Side-chain swaps in a minibinder against an HTH hxlR-type protein

The target was an HTH hxlR-type domain-containing protein from Pseudonocardiaceae.

Target sequence: MGVTLSDESLPYRHGIHEAMGALSGQWVTAVLASLTARPMTYSKLLEHINRTEERLGWVTHERPLRQKVLTDTLHRMQRDGLVVKIDRPSTFGSTWYQLTPMGRSLLRALLPLAKWAEDHRGELSRARAAHAAGKPADGVSPDSR

Starting binder sequence: MSFPEEALDLARRAFKKGASGFLLFLFVFVTEFAEQSEDEEIRRELEEIAREAEEILRKRASR

Predicted complex (target, then binder):
């Protein structure tokens, strides 16, 4: 039982790393959120994500979600067990997608993390700015210097 | 159409203050679907999620 970083010696570390890997990708969380309430077809999912971004007026990526990116994202999420294709009647044979129980559980686990991020946004920004300037991140306000 | 225009307004205000895209999508989608859900258990769950997201977004928007 050495100090090697094997799966068997650090099980809690592997679980967290796997969850973070499953969330990788620019659109994974948008797909999770979009499938929260109901299954959606591929074309509806693409349309609703882009329409929601447009309605919010904050398209920060400068480009909409493209079909290739959504297809790749869904494929990875299926591989990770977050999403499944389901067999339902659809116009023109469009594929339906649905969150798995694990995908829904992951989505709900993100809410406390999102709250933490919002509660600490100012502290994170100041610490990063201090590091970039070569200063210690000791939590001081700008006028304390 | 009873899509809550109030939800969009809150989301836009929170966005201007830097709220995450995840929370914005979650709040808008869940609020819209909760109003349309015929399953009461699902509606209650969605409403609970929406309230949680709304609390975070209102705090952000008020800054």
């Amino acid at each position: 039982m050495g100090v090697t970083l094997s799966d068997e010696s650090l099980p809690y570390r592997h679980g967290i790393h796997e969850a973070m890997g499953a969330l990788s990708g620019q659109w994974v969380t948008a797909v999770l959120a979009s499938l929260t309430a109901r299954p959606m077809t591929y074309s509806k999912l693409l349309e609703h994500i882009n329409r929601t971004e447009e309605r919010l007026g904050w398209v920060t990526h400068e480009r909409p979600l493209r079909q290739k990116v959504l297809t790749d994202t869904l494929h990875r999420m299926q591989r990770d067990g977050l999403v499944v294709k389901i067999d339902r009647p659809s116009t023109f044979g469009s594929t339906w997608y649905q969150l798995t129980p694990m995908g829904r559980s992951l989505l709900r686990a993100l809410l406390p993390l999102a709250k933490w991020a919002e509660d600490h946004r100012g502290e994170l920004s100041r610490a990063r700015a201090a590091h970039a300037a070569g200063k210690p991140a000791d939590g001081v306000s700008p006028d304390s210097r | 159409m009873s899509f809550p225009e109030e939800a969009l307004d809150l989301a836009r205000r929170a966005f201007k203050k830097g709220a995450s895209g995840f929370l914005l999508f979650l709040f808008v989608f869940v609020t819209e679907f909760a109003e349309q859900s015929e399953d009461e258990e699902i509606r209650r769950e969605l409403e609970e999620i929406a309230r949680e997201a709304e609390e975070i977004l209102r705090k952000r928007a008020s800054r």

All structures and outcomes here were predicted by a model, and none was measured in an experiment.

The first candidate made the swaps F25K/I56A in the starting binder, which served as the initial template. F25, in helix 2, lay against target A30, I49, T52 and E53, while I56, in helix 3, met target K115 and E118. The candidate ranked lower and was dropped. It could not be placed reliably on the target, so its contacts were unknown. Putting a charge in a largely nonpolar site and shortening a hydrophobic side chain could each have hurt.

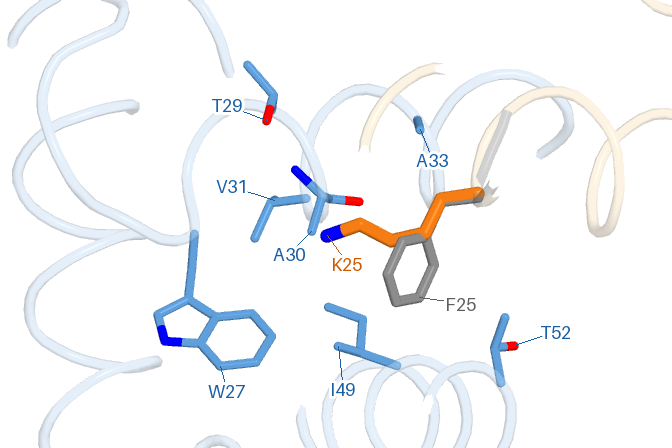
Binder F25K laid onto the earlier design's pose near target A30, I49 and T52, with the old side chain gray, the new one orange and target residues blue. Each close-up shows one of several predicted models, with close polar atoms joined by dashes; the description keeps to bonds found in a majority of the models.

Next came F29T/R60A. In helix 2, F29 touched target S34, H48 and T52. In helix 3, R60 formed a salt bridge and a hydrogen bond with target E118 but sat against the like-charged target R121. This candidate ranked far higher and became the template. T29 hydrogen-bonded to target H48, A60 only grazed target E118, and binder L8 and L24 reached target L56. A small polar partner may have suited the histidine, and removing R60 may have eased repulsion, but the effects could not be separated.

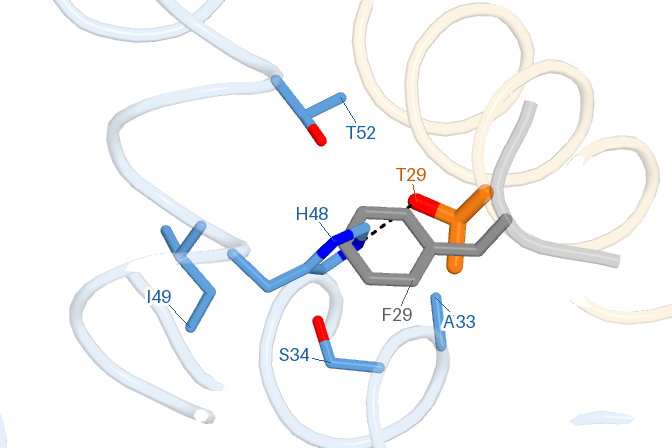
Binder F29T beside target S34, H48 and T52.

K17A/I56P changed K17 in helix 1, whose backbone hydrogen-bonded to target R121, and I56, which rested on target K115 and E118. The pair was predicted to be deleterious and was not kept. A17 preserved the backbone bond, while P56 touched only target E118. Proline lacks the amide hydrogen that a helix needs, so it may have disturbed helix 3.

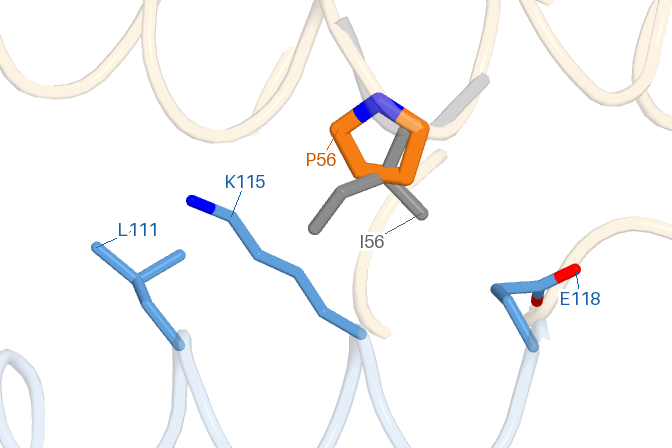
Binder I56P near target L111, K115 and E118.

In M1D/K17F, one swap replaced the binder's first residue, which had no stable target contact, and the other replaced the lysine whose backbone met target R121. The candidate underperformed in silico, leaving the template unchanged. D1 made no lasting contact and F17 kept the backbone bond. Binder F22 lost target A114 and binder I42 lost target A37, but nothing at the swapped positions explained the result.

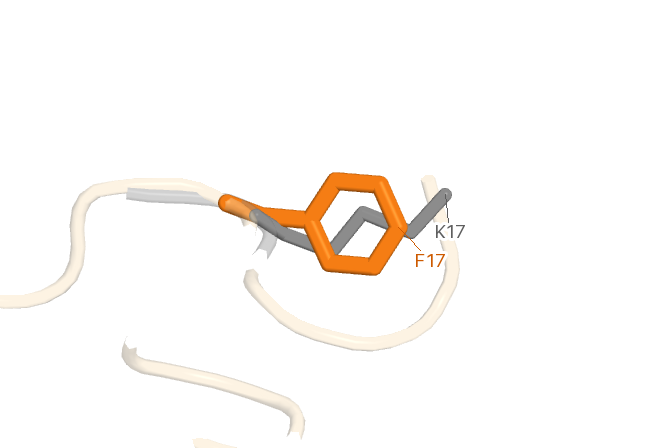
Binder K17F, with no target residue close enough to be drawn.

F15L/Q36D altered F15 in helix 1, which touched target V59, and Q36 in helix 2, which hydrogen-bonded to target R38. The change was predicted to be neutral, and the template stayed. L15 still met target V59, whereas D36 hardly reached target R38. This suggested that neither the aromatic ring nor that hydrogen bond was essential.

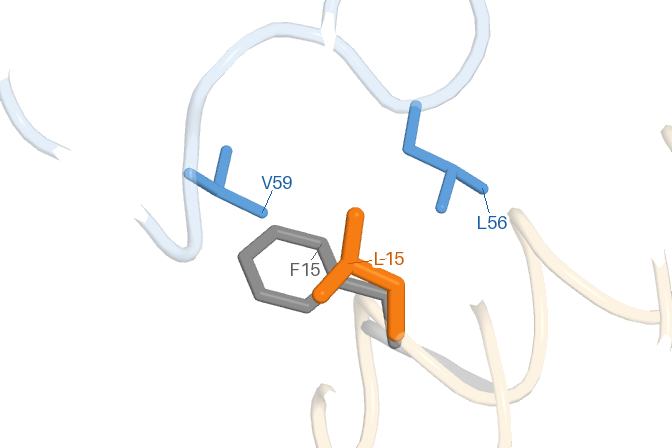
Binder F15L beside target L56 and V59.

The next candidate carried L24A/S37E. L24, in helix 2, leaned on target L56, and S37, in the following loop, had no steady partner on the target. It outperformed the template in silico and replaced it. A24 still touched target L56, E37 formed a salt bridge with target R38, and binder V30 gained contact with target T36. The new charge pair was a plausible reason, although the alanine, which favors helices, may also have contributed.

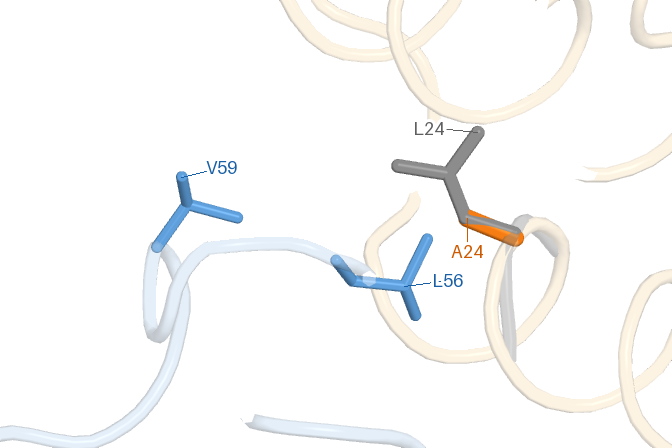
Binder L24A near target L56 and V59.

G18N/L46M replaced a loop glycine that skimmed target R121 and a helix 3 leucine seated against target T36 and A37. It ranked lower and was set aside. M46 kept the leucine's partners, but N18 had no stable contact, and the backbone of binder K17 lost its bond to target R121. Glycine permits unusual backbone angles, so replacing it may have reshaped the turn.

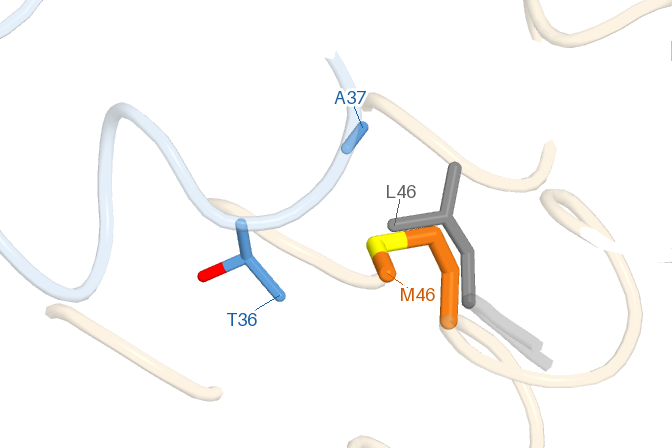
Binder L46M beside target T36 and A37.

F25Q/F33M exchanged two aromatic residues of helix 2. F25 was surrounded by target A30, A33, I49, T52 and E53, and F33 touched target S34, A37 and H48. The candidate ranked far lower, and the template was retained. Q25 reached only target A30 and T52, and M33 only target A37. Lost nonpolar packing was the likely cause, though this pair alone could not show which swap mattered more.

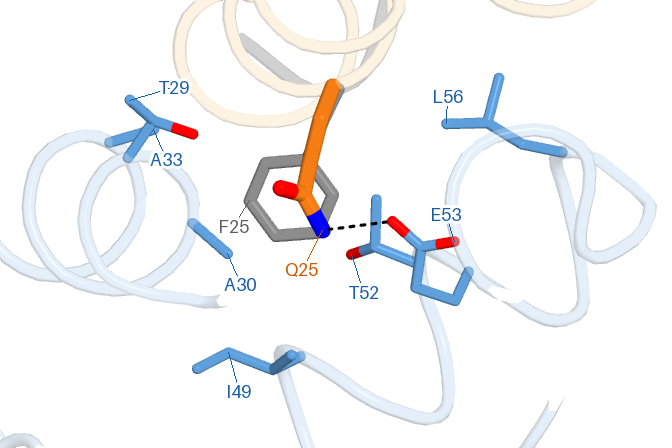
Binder F25Q among target A30, A33, I49, T52 and E53.

F3R/F22N also replaced two phenylalanines. F3, in helix 1, had no regular target contact, while F22, in helix 2, lay against target T29, L107 and L110. The pair was predicted to be beneficial and was carried forward as the template. R3 still had no steady partner, N22 touched only target T29, and binder I56 gained target A114. The contacts offered no clear explanation. Perhaps the smaller N22 let the binder settle differently, or arginine better suited a position away from the interface.

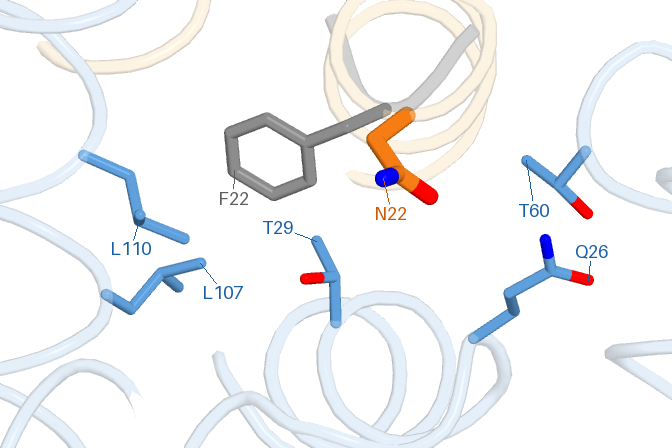
Binder F22N near target T29, L107 and L110.

R12K/F33M followed. R12, in helix 1, hydrogen-bonded to the backbone of target R55 and touched target L56, and F33 met target S34, A37 and H48. The candidate ranked about level with the template and was not adopted. K12 kept only target L56, and M33 kept target S34 and A37. Because F33M was tolerated here, F25Q became the likelier cause of the large drop with F25Q/F33M, although the template and partner swap differed.

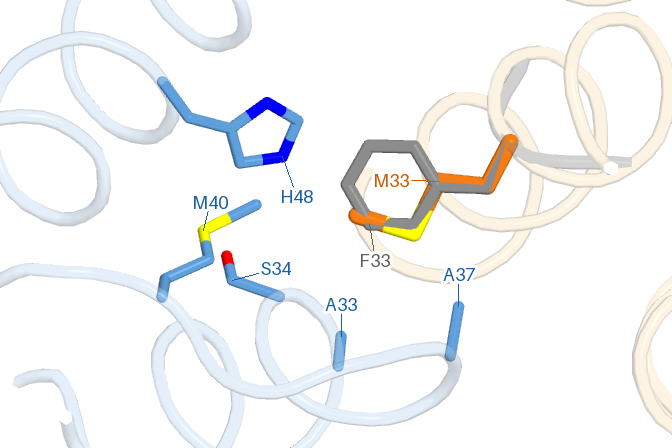
Binder F33M near target S34, A37 and H48.

Both swaps of V28P/F33Y fell in helix 2, where V28 touched target L56 and F33 lay over target S34, A37 and H48. This candidate underperformed in silico and was discarded. Y33 retained those partners and added a hydrogen bond to the backbone of target S34, while P28 scarcely reached target L56. A proline in the middle of this helix probably cost more than the added bond could repay.

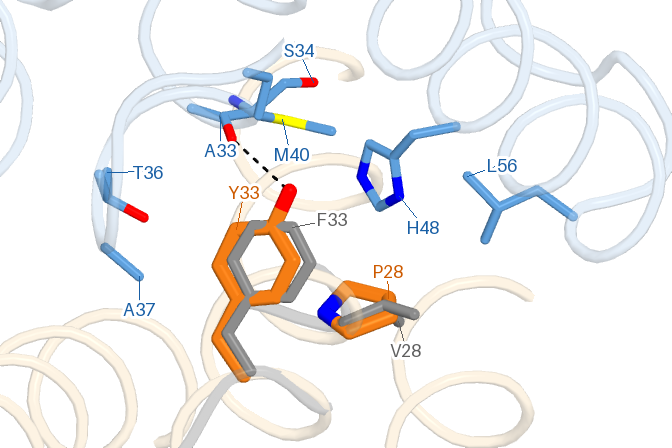
Binder V28P/F33Y with target S34, A37, H48 and L56.

N22G/I56G placed glycine in helices 2 and 3. N22 had touched target T29, and I56 had rested on target A114, K115 and E118. The swaps were predicted to be deleterious, so the template stood. G22 had no stable contact, G56 only brushed target E118, and binder R63 lost its hydrogen bond to that glutamate's backbone. Glycine both removes packing surface and loosens helices, and either effect could have been responsible.

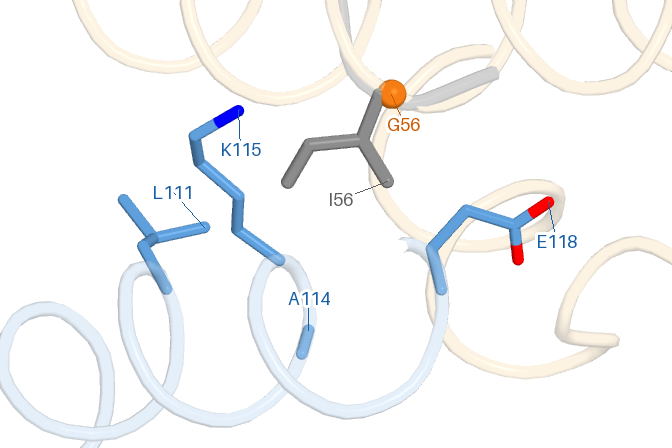
Binder I56G near target A114, K115 and E118.

V30M/R63S changed V30 in helix 2, which touched target T36, and the terminal R63, which made a salt bridge and a hydrogen bond with target E118 while lying against target R121. The ranking was essentially unchanged, and so the template remained. M30 touched target A33 as well as T36, and S63 hydrogen-bonded to target R121. That bond and reduced repulsion may have offset the lost salt bridge.

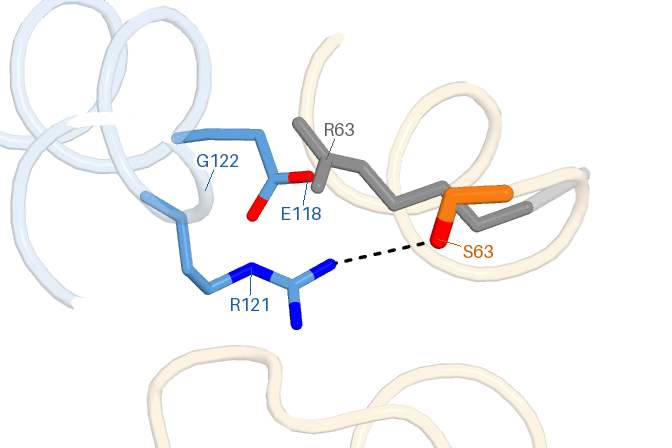
Binder R63S near target E118, R121 and G122.

F25L/E37W came next. F25 sat among target A30, A33, I49, T52, E53 and L56, and E37 paired with target R38. The candidate underperformed by a wide margin in silico and was rejected. L25 lost target A33, I49 and L56. W37 lay against target R38 and hydrogen-bonded to the backbone of target A37, but the salt bridge was gone. Leucine seemed unable to fill the ring's site despite being hydrophobic, though the missing charge could also have mattered.

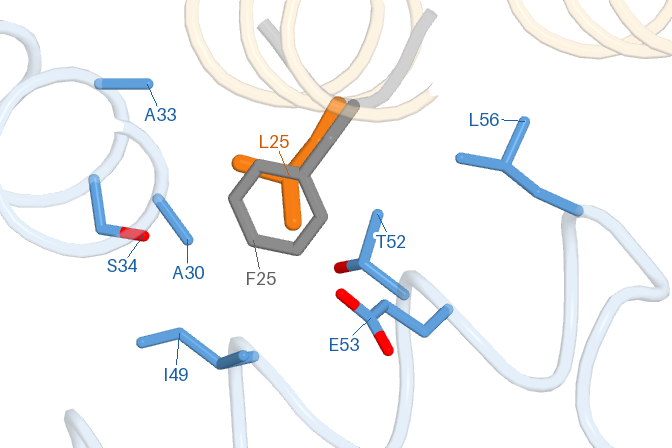
Binder F25L among target A30, A33, I49, T52 and L56.

L46E/I49P altered helix 3, where L46 met target T36 and A37, and I49 lightly touched target T36, R108 and L111. The pair was predicted to be strongly deleterious and was not kept. E46 retained only target A37, P49 just grazed target L111, and binder E37 lost its salt bridge to target R38. A charge at a nonpolar contact and a proline within the helix may together have shifted the neighboring loop.

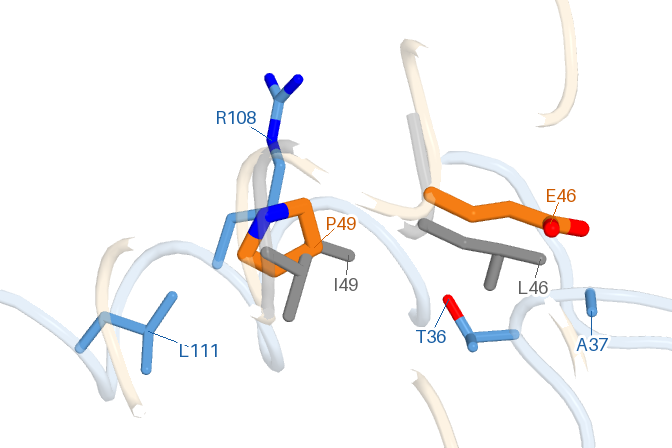
Binder L46E/I49P with target T36, A37, R108 and L111.

F15Y/V28T introduced hydroxyl groups at F15, which touched target V59, and V28, which touched target L56. It was predicted to be neutral, and the template was kept. Y15 stayed on target V59, while T28 met target T52 instead of L56. Both swaps roughly preserved shape, and these sites were probably open enough to accept a polar group.

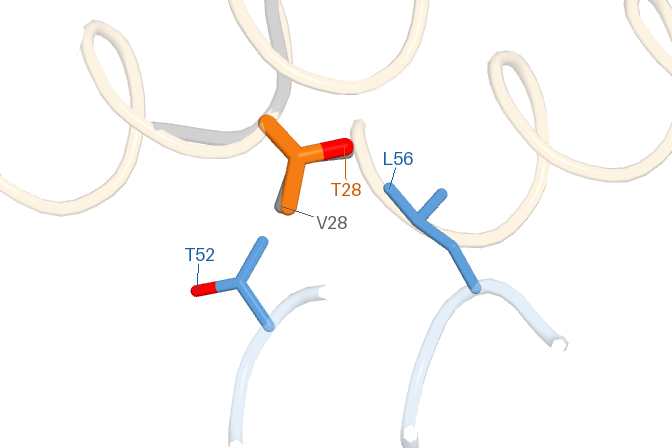
Binder V28T near target T52 and L56.

F15I/V28M changed the same binder residues, the neighbors of target V59 and L56 respectively. This candidate ranked alongside the template and did not replace it. I15 touched both target residues and M28 touched target L56, while binder L8, R12 and F25 lost contact with that leucine. Packing around it appeared to be redistributed with little net effect.

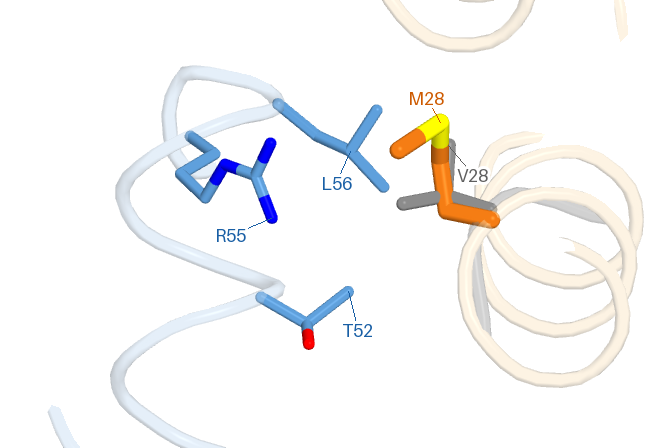
Binder V28M near target T52, R55 and L56.

K17I/R63E replaced two basic residues. The backbone of K17 bonded to target R121, and R63 paired with target E118 while lying close to target R121. The candidate ranked lower and was dropped. I17 kept the backbone bond, but E63 had no stable target contact. Repulsion from target E118 may have outweighed any attraction to target R121. However, every candidate that replaced K17 ranked lower, so losing the lysine could also have contributed.

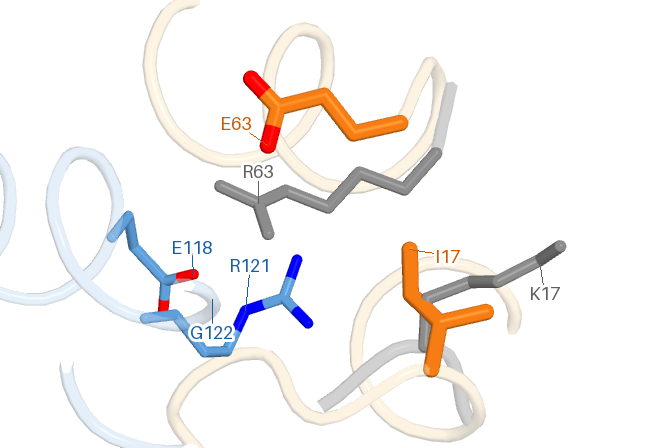
Binder K17I/R63E with target E118, R121 and G122.

The best design overall combined F29T/R60A, L24A/S37E and F3R/F22N. It ranked far higher than the starting binder, and its interface was predicted with confidence.

Final binder sequence: MSRPEEALDLARRAFKKGASGNLAFLFVTVTEFAEQEEDEEIRRELEEIAREAEEILRKAASR

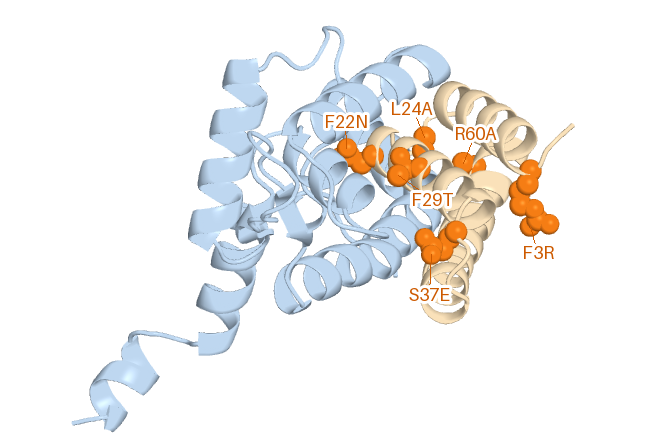
The whole final complex, with the target pale blue, the binder pale orange and side chains that differ from the start as orange spheres.

The predictions favored an interface centered on binder helix 2, though paired swaps made each single-position preference an inference. They favored phenylalanine at binder position 25, filling the site around target A30, A33, I49 and T52, a small hydrogen-bonding residue at 29 facing target H48, and an acid at 37 facing target R38. In helix 3, they favored the hydrophobic L46 against target T36 and A37, and I56 against target A114, K115 and E118. Smaller residues at binder positions 22, 24 and 60 and arginine at 3 accompanied gains, while positions 12, 15, 28, 30, 33 and 36 tolerated some substitution.

The predictions disfavored lysine, glutamine or leucine at binder position 25, proline or glycine within the contacting helices, acids at 46 or 63, and changes to K17 or G18 near target R121. An added hydrogen bond did not rescue candidates that also put proline in a helix or gave up the central aromatic packing.